The target was prefoldin subunit 2 from Galdieria.

Target sequence: MNQNAAASAESLSEKEIVSRYQTLKQQIQQIMIKIEEFENDKNEQELVLKQLLPLNDDRKCWRQVGSVLLEQTVGQVKPVLESTSKELQQTIQNLNEELRTKETEFLELKEKYKIREVDSSSLAAASSSQAPKP

Starting binder sequence: QKIIQLNPSFSGNSPFNLVYLVEEEGGDDDDDDDLKVTALSLKATPEHRKAVLKQIKKVKRAEKEAKKKQ

The two are predicted to dock like this:
């Protein structure tokens, strides 16, 4: 009675573990893609900022934000680009922390799966027909 | 401070903080003839550059008309 319930719970747990494993792997890949995209965006902001640095702050330029063009001066644009770059860096740092957390969860799940496989292999090697009926 | 609303179909890539320099040759004489737009971002395609120049010329043309009516 109790061992049948335990066997059923273990069987369901194994399917859930595999599903969780695949979900974590996909989440890790998606976080890595996001980090790459934000790093590219940050590099673009810094590239533009670098080109503005030698220019006169009173010089006119146009900044596009979504579907809007704004006429501003170089002196008005520089702080915006600096602020945007700082925000991107913070977002990248937060994503790297999330990535490390997900990677830790992934490794912990992997170790649990190995522990259960080793137990199953030991059961089979020890003539599993002797072990399971209690 | 001047603001241009771009055509919604133009913003397919949803760019942000693209910066364009407008170069004028010969001062204030004929801005339309001497206007050149240089995009500082690698994400600015030639099509984006053309669209931005077109809108800037449109704004400058409207400014000339507004000054004549003052």
């Amino acid at each position: 009675m109790n061992q049948n319930a335990a066997a059923s719970a273990e069987s369901l747990s194994e399917k859930e573990i595999v599903s969780r494993y695949q979900t974590l792997k996909q989440q890790i890949q998606q976080i890595m893609i996001k980090i790459e995209e934000f790093e590219n965006d940050k590099n673009e902001q810094e590239l533009v900022l670098k080109q503005l640095l030698p220019l006169n702050d009173d010089r006119k330029c146009w900044r596009q934000v979504g579907s809007v063009l704004l006429e501003q001066t170089v002196g008005q644009v520089k702080p915006v680009l600096e602020s945007t770059s700082k925000e991107l860096q913070q977002t990248i740092q937060n994503l790297n922390e999330e990535l490390r957390t997900k990677e830790t969860e992934f490794l912990e799940l992997k170790e649990k799966y190995k522990i259960r496989e080793v137990d199953s292999s030991s059961l089979a090697a020890a003539s599993s027909s002797q072990a399971p009926k209690p | 401070q001047k603001i241009i609303q771009l055509n919604p179909s133009f913003s397919g890539n949803s760019p942000f903080n693209l910066v364009y320099l407008v170069e004028e040759e010969g001062g204030d004489d004929d801005d339309d003839d001497d206007l050149k737009v240089t995009a500082l971002s690698l994400k600015a395609t030639p099509e984006h550059r053309k669209a931005v120049l077109k809108q800037i010329k449109k704004v400058k043309r409207a400014e000339k008309e507004a000054k004549k009516k003052q």

All structures and binding effects described here were predicted by computation, not measured in a laboratory.

The first design carried L18Y and L42T. Binder L18 had packed on target Q64 and shared a backbone hydrogen bond with it, while binder L42 had touched target E44 and L47. Predicted association was favored over the starting binder, making this the current lead. Y18 kept the same contacts, and T42 only grazed target E44. The contacts did not clearly explain the gain.

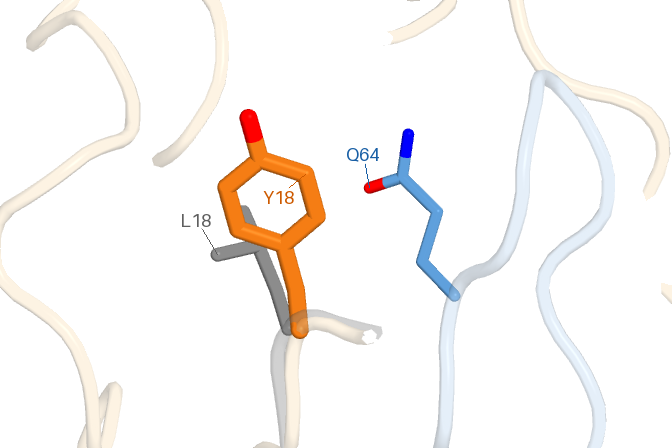
L18Y beside target Q64, with the old side chain gray, the new one orange and target residues blue. These views use one predicted model apiece and draw its polar contacts as dashes; some don't hold up in repeat predictions, and the text doesn't count them.

Next came V19T and T42H. Binder V19 had nestled among target V48, L52, C61 and L81, while T42 had brushed target E44. The modelled interface was far less stable. The pose shifted, with T19 hydrogen-bonding to target Q64 and H42 to target E44. Losing valine's fit in the hydrophobic patch probably outweighed these bonds.

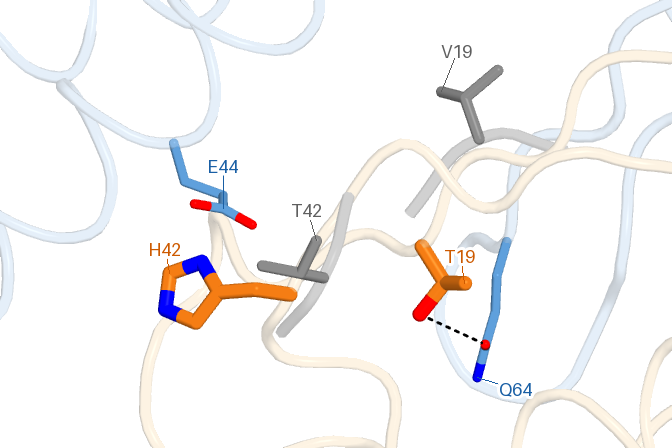
V19T and T42H near target E44 and Q64, with the old binder laid onto the new pose.

The lead was altered by K43R and V59L, where lysine had formed a salt bridge with target D41 and valine had touched target W62. Its predicted grip stayed about the same, and neither substitution was kept. Both new residues repeated the old contacts, consistent with their similar chemistry.

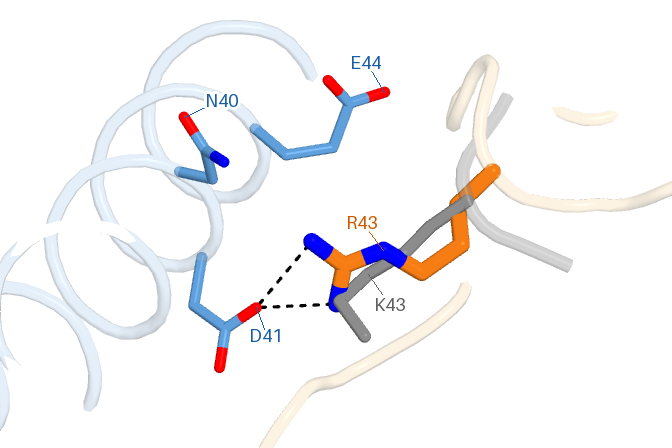
K43R with target N40, D41 and E44.

G12N and Y20F changed a loop glycine that had grazed target G66 and a strand tyrosine that had paired backbones with target W62 and packed on L69. Association was predicted to be favored, and this design became the current lead. F20 preserved both contacts, while N12 hardly reached target D41. The tyrosine hydroxyl appeared dispensable, though neither substitution could be credited alone.

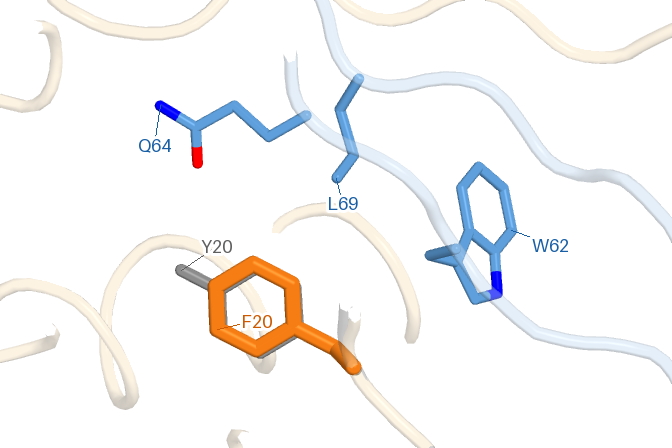
Y20F with target W62, Q64 and L69.

V19T was then paired with F20M, replacing the valine in the target's hydrophobic patch and the ring against target L69. The computed interface was much less stable. In a shifted pose, T19 bonded to target Q64, and M20 moved onto target L52, C61, R63 and V77. Neighboring side chains in a strand normally point opposite ways, so position 20 taking over contacts from position 19 suggested that the strand had slipped.

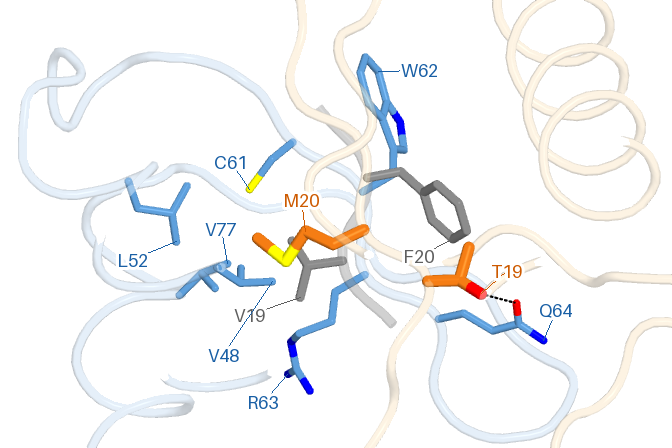
V19T and F20M near target L52, C61 and Q64, with the old binder laid onto the new pose.

S11A and Y18L altered a serine resting on target G66 and S67 and the tyrosine against target Q64. The binder's predicted grip loosened. A11 retained only the S67 contact, while L18 engaged Q64 as tyrosine had. Together with the first design, this hinted that an aromatic residue suited position 18, although both comparisons included a second substitution.

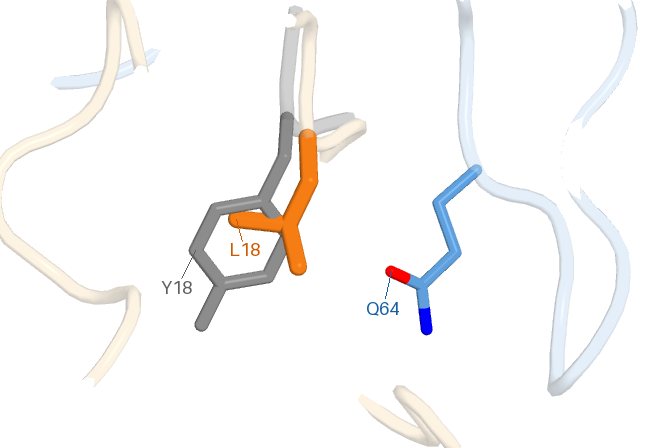
Y18L beside target Q64.

Another design combined L21F and E23D. Binder L21 had touched target L55, and binder E23 had formed a salt bridge with target R59. Predicted association was on par with the current lead, which stayed in place. D23 kept the bridge, and F21 spread across target L52, L55, R59, K60, C61 and V74. Losses elsewhere, including binder V19 against target L81, may have offset the broader packing.

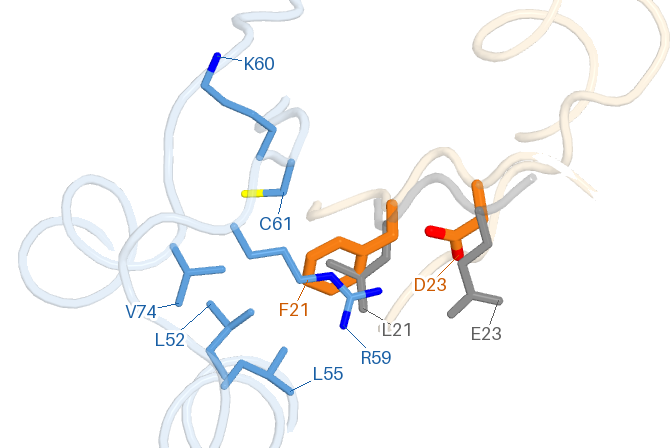
L21F and E23D with target L52, L55, R59, K60, C61 and V74.

N17D and F20H followed. Binder N17 had hydrogen-bonded to target Q45, R63 and T84 and packed on R63 and L81, while F20 had rested on target L69. The interface was predicted to be far less stable. D17 gained a salt bridge with target R63 but lost Q45, L81 and T84, and H20 traded L69 packing for a hydrogen bond to target Q64. The new polar interactions probably could not repay the lost packing and the cost of shedding water.

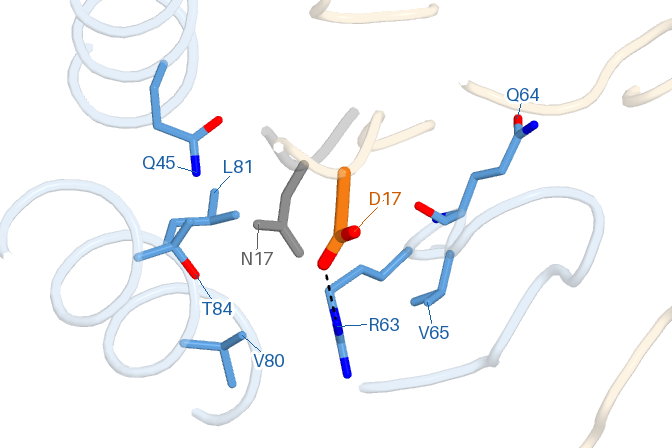
N17D amid target Q45, R63, Q64, V65, L81 and T84.

The lead was next altered by V19W and L40Q. Both original residues had packed on target V48 and L52, with L40 also engaging target Q51. The modelled grip loosened greatly. W19 lay against target R63, V77, V80 and L81, and Q40 scarcely reached target V48. Tryptophan was plausibly too bulky for valine's place, and glutamine too polar for leucine's.

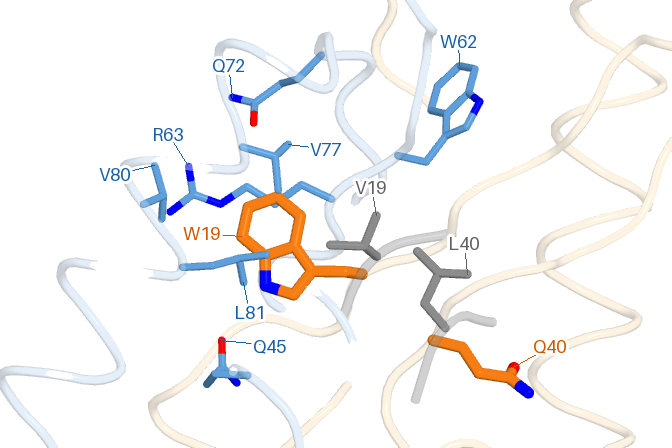
V19W and L40Q with target residues including R63, V77, V80 and L81.

N17V and E23A replaced the amide bonded to target R63 and T84 and the carboxylate paired with target R59. Predicted association was disfavored relative to the current lead. V17 kept the backbone bond to target Q45 and packed on R63, L81 and T84, while A23 made no lasting contact. The missing side-chain hydrogen bonds, the missing salt bridge, or both could have been responsible.

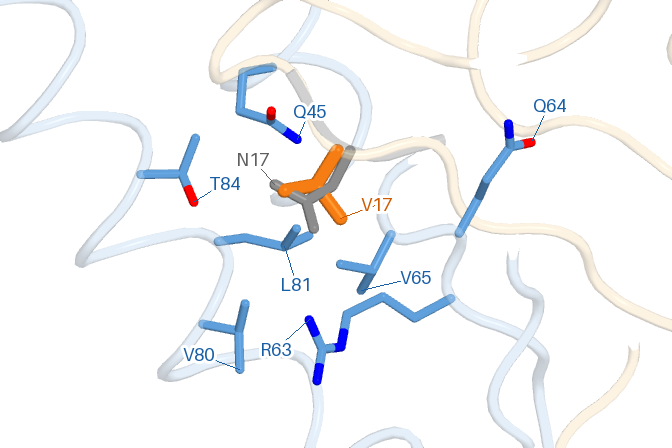
N17V amid target Q45, R63, L81 and T84.

Q5A and N17A removed two binder amides, the first bonded to target S67 and the second to target R63 and T84. The modelled interface was less stable. A5 only skimmed S67, and A17 retained just the backbone bond to target Q45. This again suggested value in a hydrogen-bonding side chain at position 17, without isolating it.

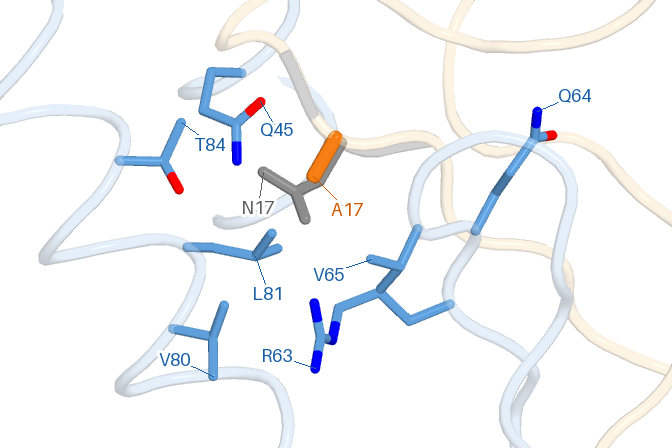
N17A amid target Q45, R63, L81 and T84.

V19I and F20L altered the valine facing target V48, L52, C61 and L81 and the phenylalanine paired with target W62. The expected grip was much looser. The pose shifted, placing I19 against target Q64 and L20 on target L52, C61, R63 and V77, without its backbone bond to W62. Both substitutions preserved hydrophobicity, so shape apparently mattered too.

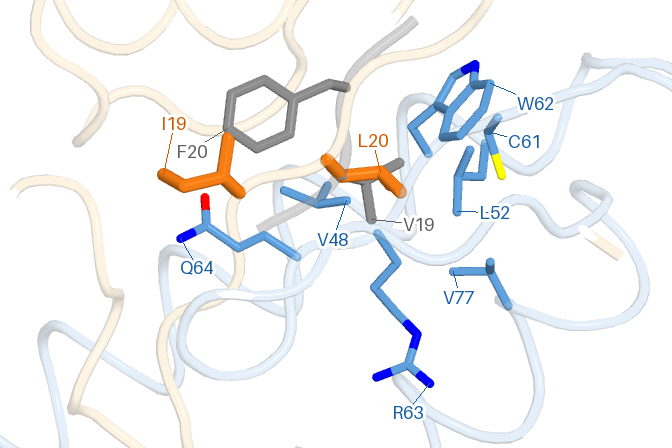
V19I and F20L near target L52, C61, W62 and Q64, with the old binder laid onto the new pose.

Y18M and F20L replaced the rings that had lain on target Q64 and L69, respectively. Computed association was strongly disfavored. M18 moved to target R63 and L81, L20 again faced the patch around target L52 and C61, and both positions lost their backbone pairing. Because binder V19 was unchanged, the flanking rings themselves seemed to help align this segment.

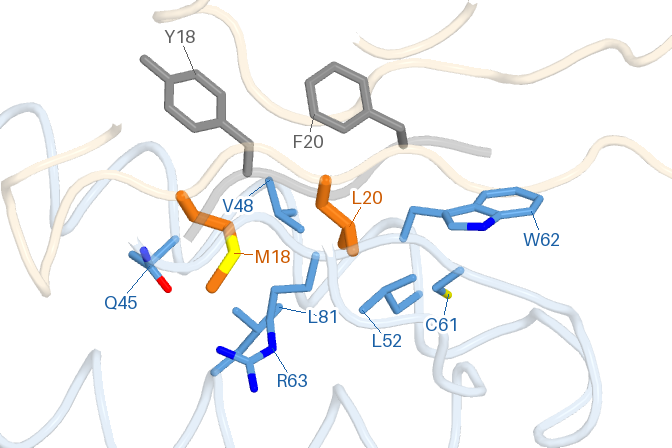
Y18M and F20L with target L52, C61, W62, R63 and L81.

F20E and T42D changed the ring on target L69 and a threonine that, in the current lead, hydrogen-bonded to target E44. The predicted interface was far less stable. No reliable pose emerged, so new contacts could not be assigned. Chemically, a carboxylate would be a poor neighbor for either the nonpolar L69 or the negatively charged E44.

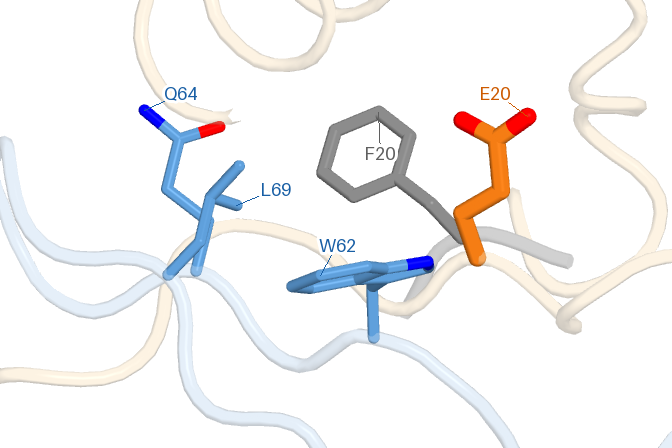
F20E with target W62, Q64 and L69.

The binder was then altered by Y18F and I56L, at positions touching target Q64 and W62, respectively. Its predicted grip was essentially unchanged, and the current lead was retained. Both replacements preserved those contacts, suggesting that position 18 did not need its hydroxyl and that helix position 56 tolerated a similar hydrophobic residue.

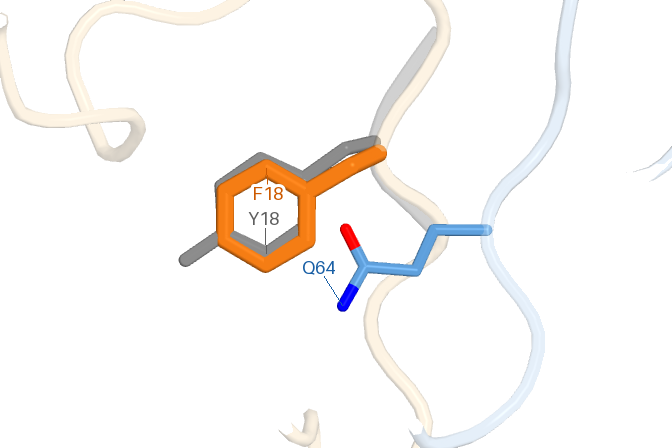
Y18F beside target Q64.

N17Q and V59F lengthened the amide bonded to target R63 and T84 and enlarged a helix residue resting on target W62. Predicted association was favored, and this design became the current lead. Q17 kept the bonds to target Q45 and R63 but gave up T84 and L81, while F59 packed on W62. Contact between the aromatic rings may have helped, but the two substitutions were not tested separately.

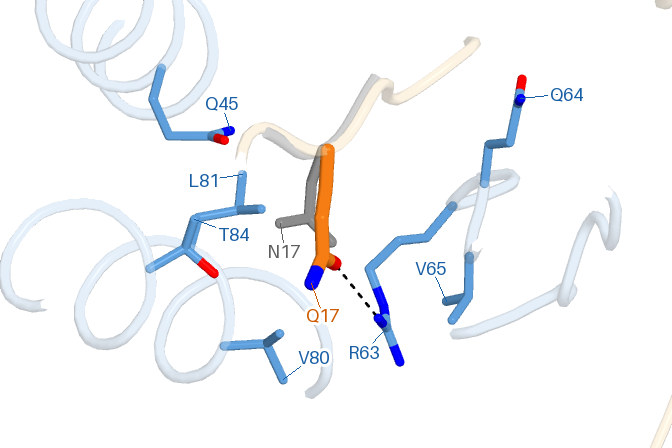
N17Q amid target Q45, R63, L81 and T84.

The best design overall carried G12N, N17Q, L18Y, Y20F, L42T and V59F. It was predicted to bind far better than the starting binder, with a confidently modelled interface.

Final binder sequence: QKIIQLNPSFSNNSPFQYVFLVEEEGGDDDDDDDLKVTALSTKATPEHRKAVLKQIKKFKRAEKEAKKKQ

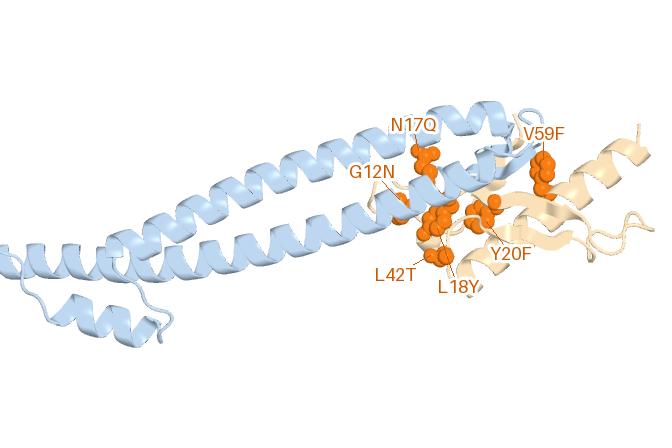
The final complex, with the target pale blue, the binder pale orange and side chains that differ from the start as orange spheres.

The predictions favored a binder that paired its backbone with the target's strands, through binder positions 2, 4 and 6 along target E71, L69 and S67, and positions 18 and 20 along target Q64 and W62. Since substitutions always came in pairs, individual preferences remained inferences. The clearest was for valine at binder position 19, seated among target V48, C61 and L81, between an aromatic residue at 18 and phenylalanine at 20.

Around that core, the favored designs had a neutral amide at 17 for target R63, leucine at 40 for target V48 and L52, and hydrophobic residues at 56 and 59 for target W62. They also kept an acid at 23 for target R59, threonine at 42 for target E44, and a positive charge at 43 for target D41. The predictions argued against enlarging position 19 or making it polar, putting aliphatic or strongly polar residues at 20, removing the ring at 18 or the amide at 17, and trading core packing for extra polar contacts.